# Fitting a minibinder to a Rothia ATPase

A phenylalanine sits on a helix of an AAA family ATPase from Rothia, with leucines and arginines for neighbors. This surface is the target of a 63-residue helical minibinder.

Target sequence: MITLVTGAPASGKSTYVRYHAKPGDVIIDLDKIKEFARGDEKLAARLRTAFENRMHTLTQDVWVVRTLTNPADRELYIRRHHVARVVELRAPGEILHSRARGRGDSQEVHEVIDRWLDQNPEMGSTPER

Starting binder: MSAKEIVKETIEMVYGKEGLKKISEEIIDEAAKKLKEEMKKNKDPMYHRYFVMKVVREKLKEQ

Every structure here, and every verdict on whether a change helps, harms or maintains binding, comes from computation rather than measurement. Each trial changes one binder residue in the parent sequence, meaning the best design so far.

## Trial 1: R49L

Q: Binder R49, on helix 4, rests against target F51. What happens with leucine there?

A: The calculation disfavors it. No reliable bound arrangement emerges, so contacts cannot explain the result, but a more hydrophobic side chain alone seems insufficient.

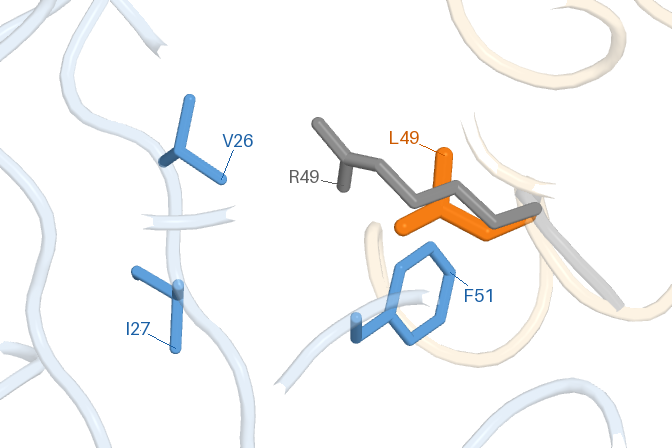
R49L overlaid on the parent's pose near target V26, I27 and F51, with the old side chain gray, the new one orange and target residues blue. Throughout, dashed lines are the polar contacts of just the one model drawn; some don't hold up in repeat predictions, and the text doesn't count them.

## Trial 2: M53Q

Q: Binder M53, on helix 4, touches target L43 and L47. Can glutamine take its place?

A: Glutamine is disfavored, and the binder's placement becomes uncertain. A polar amide is probably a poor partner for leucines, which offer it no side-chain hydrogen bonds.

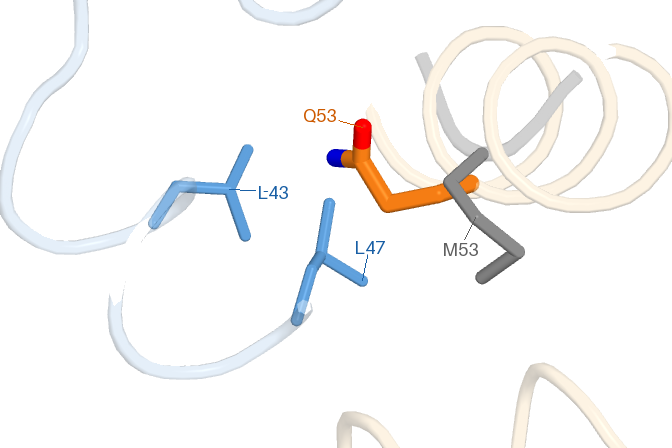
M53Q beside target L43 and L47.

## Trial 3: R49A

Q: What if binder R49, lying against target F51, is cut back to alanine?

A: The calculation strongly favors this, and R49A enters the parent sequence. Alanine still touches F51, although binder M13 loses its backbone hydrogen bond to target R54. A methyl group may fit against the ring more easily than arginine or leucine does.

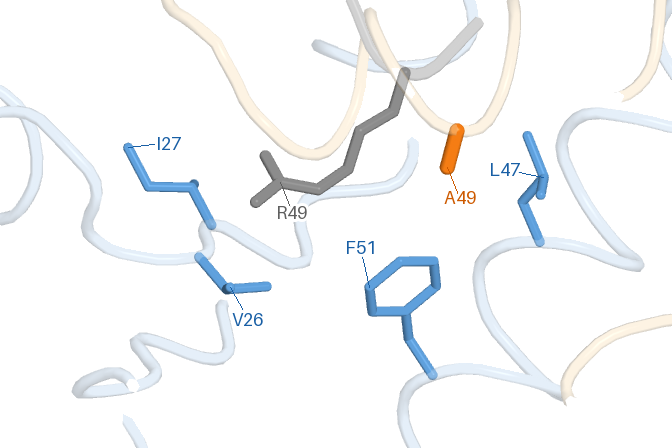
R49A with target V26, I27, L47 and F51.

## Trial 4: M53E

Q: Binder M53 now contacts just L43 on the target. How does glutamate fare?

A: It is strongly disfavored. Glutamate still reaches L43, but binder V14 stops packing against target R46, and binder M46 leaves target I28. As with glutamine, the likely cost is a polar group on a hydrophobic surface, here with a charge added.

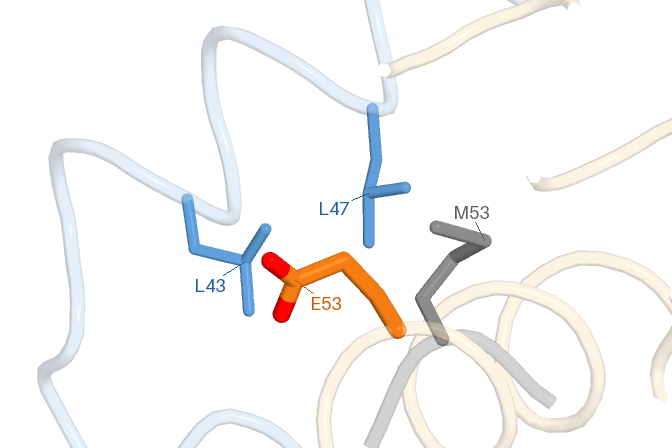
M53E near target L43 and L47.

## Trial 5: E9F

Q: Binder E9, on helix 1, makes no consistent contact with the target. What does phenylalanine do here?

A: This change is disfavored. The ring only grazes target R54, so it probably remains exposed to water, where glutamate is more at home.

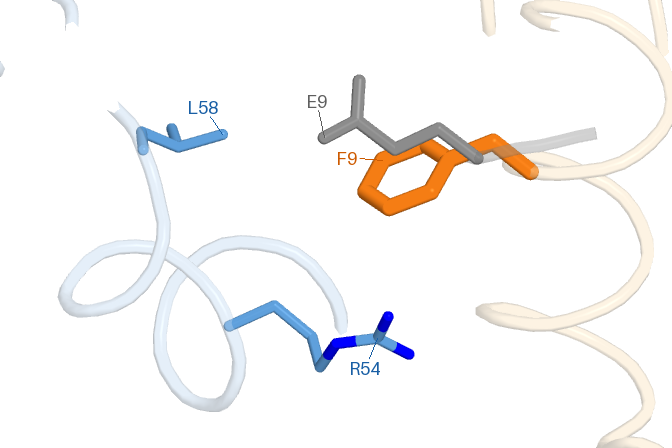
E9F with target R54 and L58.

## Trial 6: Y50R

Q: Binder Y50, on helix 4, nestles among target F36, A37, D40 and L43. How does arginine compare?

A: The calculation strongly disfavors it and finds no dependable pose. Arginine could in principle pair with D40, but this mostly nonpolar patch appears to prefer tyrosine's broad ring.

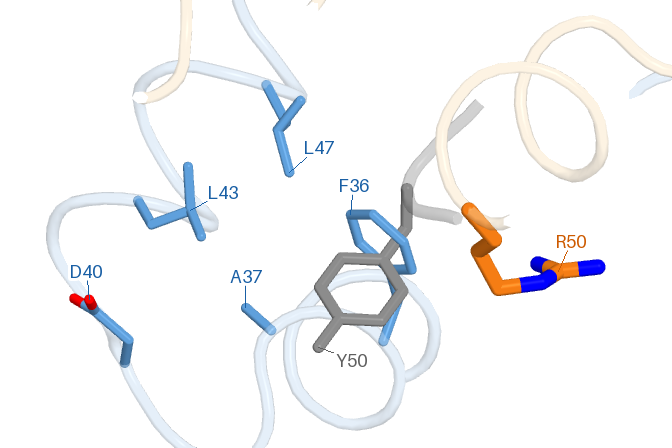
Y50R among target F36, A37, D40, L43 and L47.

## Trial 7: V14E

Q: Binder V14, on helix 1, meets target R46 through packing and a backbone hydrogen bond. What comes of glutamate there?

A: Glutamate is disfavored. It touches R46 and forms a salt bridge with it, but the hydrogen bond goes. Binder D44 loses its salt bridge to target K32, binder M46 leaves target I28, and binder R57 ends up near the like-charged R46. These costs may outweigh the new pairing.

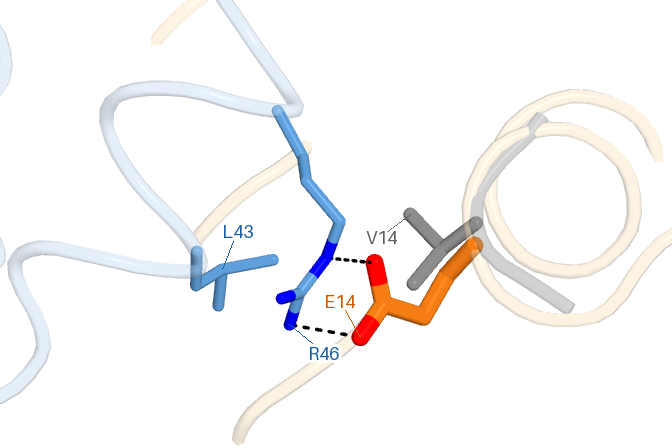
V14E near target L43 and R46, with the parent overlaid on the new pose.

## Trial 8: V14R

Q: And if binder V14, next to target R46, becomes arginine?

A: That is strongly disfavored. The packing and hydrogen bond give way to neighboring positive charges, and binder M46 again loses target I28. Repulsion probably compounds the loss of valine's fit.

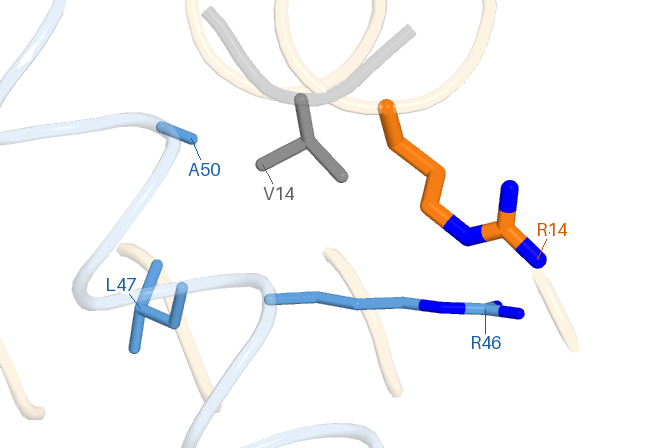
V14R with target R46, L47 and A50.

## Trial 9: R57F

Q: Binder R57, on helix 4, forms a salt bridge with D40 in a target loop. What is the effect of phenylalanine?

A: The calculation disfavors it by a wide margin. The ring lies against target L43, R46 and L47, and binder M53 regains L47. However, the salt bridge disappears, along with binder V14's hydrogen bond to R46 and binder M46's contact with target F36. Extra packing apparently cannot replace the charge pair.

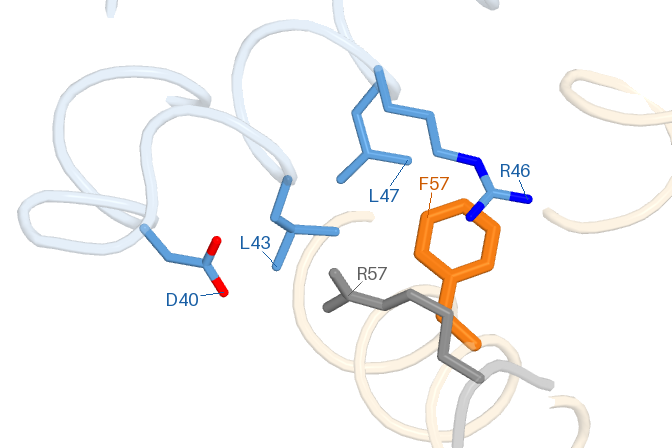
R57F among target D40, L43, R46 and L47.

## Trial 10: R57Y

Q: Tyrosine combines a ring with a hydroxyl. Can it stand in for binder R57 opposite target D40?

A: Tyrosine is strongly disfavored too. It finds no lasting contact, and binder V14 loses its hydrogen bond to target R46. The missing salt bridge is a plausible cause shared by both aromatic changes.

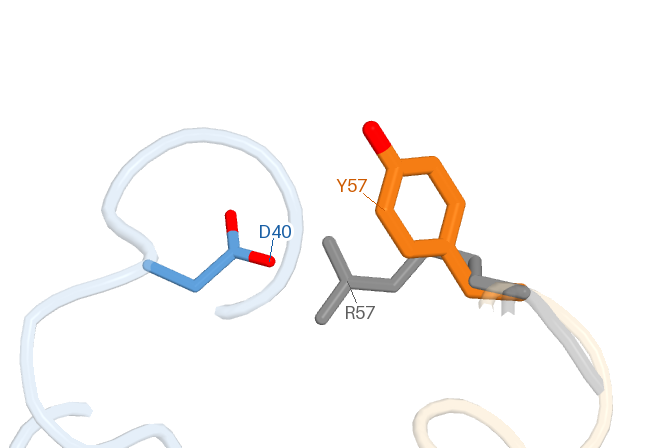
R57Y and target D40, with the parent overlaid on the new pose.

## Trial 11: Y15E

Q: Binder Y15, on helix 1, only brushes target R46. What happens when it becomes glutamate?

A: The change is favored, and Y15E is carried forward. Glutamate forms a salt bridge with R46. Unlike at position 14, the pairing costs no other contacts, which may explain the difference.

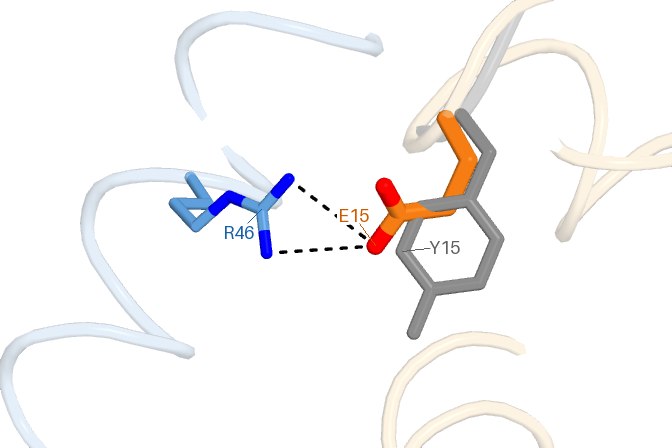
Y15E beside target R46.

## Trial 12: A49Q

Q: Binder A49 sits against target F51. How does the longer glutamine do?

A: The calculation strongly disfavors it. Glutamine keeps the F51 contact, but binder M46 loses target F36. Together with arginine and leucine, this suggests that position 49 has little room.

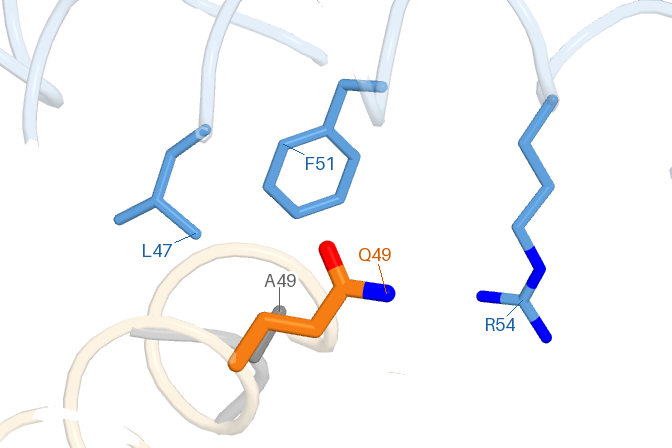
A49Q with target L47, F51 and R54.

## Trial 13: R57K

Q: What if lysine replaces binder R57, the partner of target D40?

A: The result is about even, so the parent sequence keeps arginine. Lysine preserves the salt bridge, suggesting that positive charge matters more here than the group that carries it.

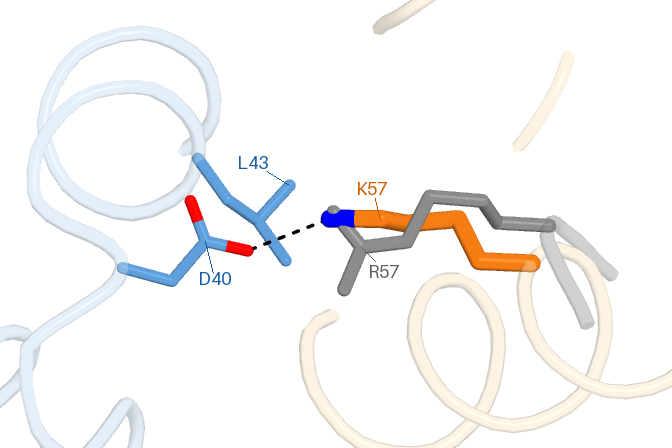
R57K near target D40 and L43.

## Trial 14: A49S

Q: Serine adds just a hydroxyl to binder A49, which touches target F51. Does that matter?

A: Serine is disfavored. It still meets F51, and binder E9 gains a salt bridge to target R54, while binder D44 loses its own to target K32. Even a small polar group may be unwelcome against the ring.

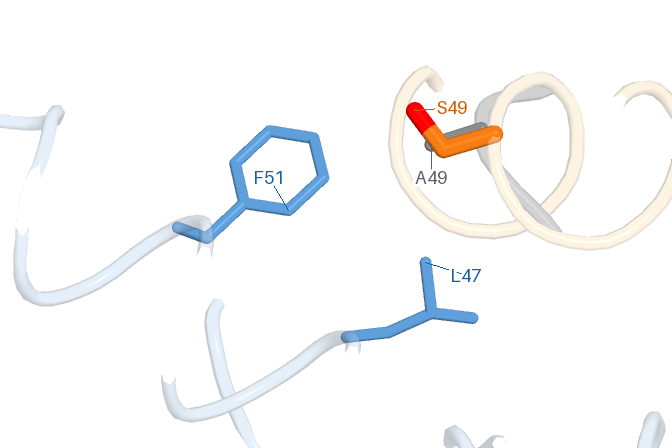
A49S beside target L47 and F51.

## Trial 15: E15F

Q: Binder E15 pairs with target R46. How does phenylalanine compare?

A: The calculation disfavors the swap. The ring leans on R46 but cannot form a salt bridge. Considering the original tyrosine too, a negative charge seems to suit this spot better than an aromatic group.

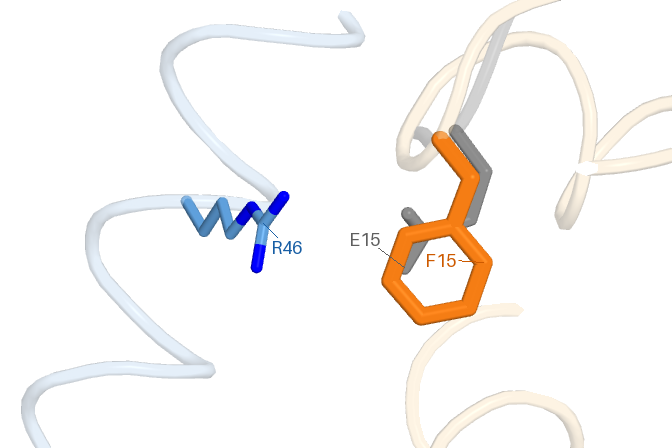
E15F next to target R46.

## Trial 16: M13L

Q: Binder M13, on helix 1, contacts target A50, F51 and R54. What does leucine do there?

A: Leucine is strongly disfavored. It touches the same residues, so the contacts do not explain the outcome. Its branched shape may fit less comfortably than methionine's flexible chain.

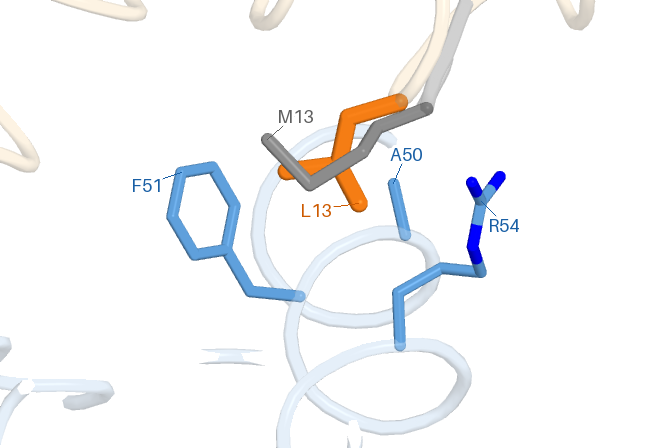
M13L with target A50, F51 and R54.

## Trial 17: M13F

Q: What about phenylalanine in place of binder M13, against target A50, F51 and R54?

A: The calculation favors it, and M13F joins the parent sequence. The ring keeps F51 and R54 and trades A50 for target L58. Binder M46 also shifts, gaining target V26 and L47 while losing I28 and F36. A flat ring may cover this surface better than methionine or leucine, though the shift could also contribute.

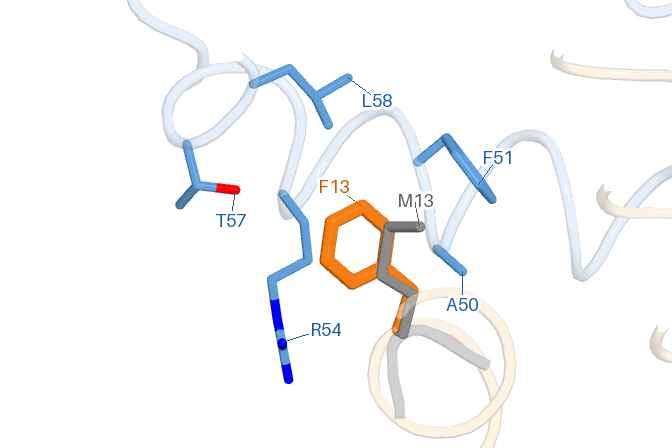
M13F among target A50, F51, R54, T57 and L58.

## The combined design: M13F, Y15E and R49A

The best design carries M13F, Y15E and R49A. The calculation strongly favors it over the starting binder and predicts its interface with confidence.

Final sequence: MSAKEIVKETIEFVEGKEGLKKISEEIIDEAAKKLKEEMKKNKDPMYHAYFVMKVVREKLKEQ

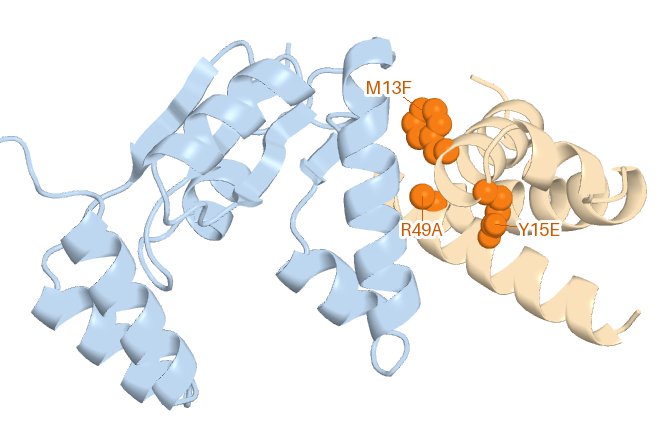
The final complex, with the target pale blue, the binder pale orange and the side chains from M13F, Y15E and R49A as orange spheres.

## What this target wants

The predictions favor a hydrophobic center flanked by complementary charges. Around target F51, they prefer a small, nonpolar alanine at binder position 49 and a phenylalanine at 13. They also favor keeping binder Y50 against target F36 and its neighbors, and binder M53 against target L43. Binder P45, M46 and Y47 add modelled packing, but no trial changes them.

Among the charged contacts, the predictions favor glutamate at binder position 15 for target R46, and arginine or lysine at 57 for target D40. Binder D44, also untested, pairs with target K32.

The binder changes they disfavor are larger or polar residues at 49, polar ones at 53, arginine at 50, leucine at 13, either charge in place of V14, and aromatic rings at 9, 15 or 57. A new salt bridge or extra packing need not improve predicted binding when existing contacts are lost along the way.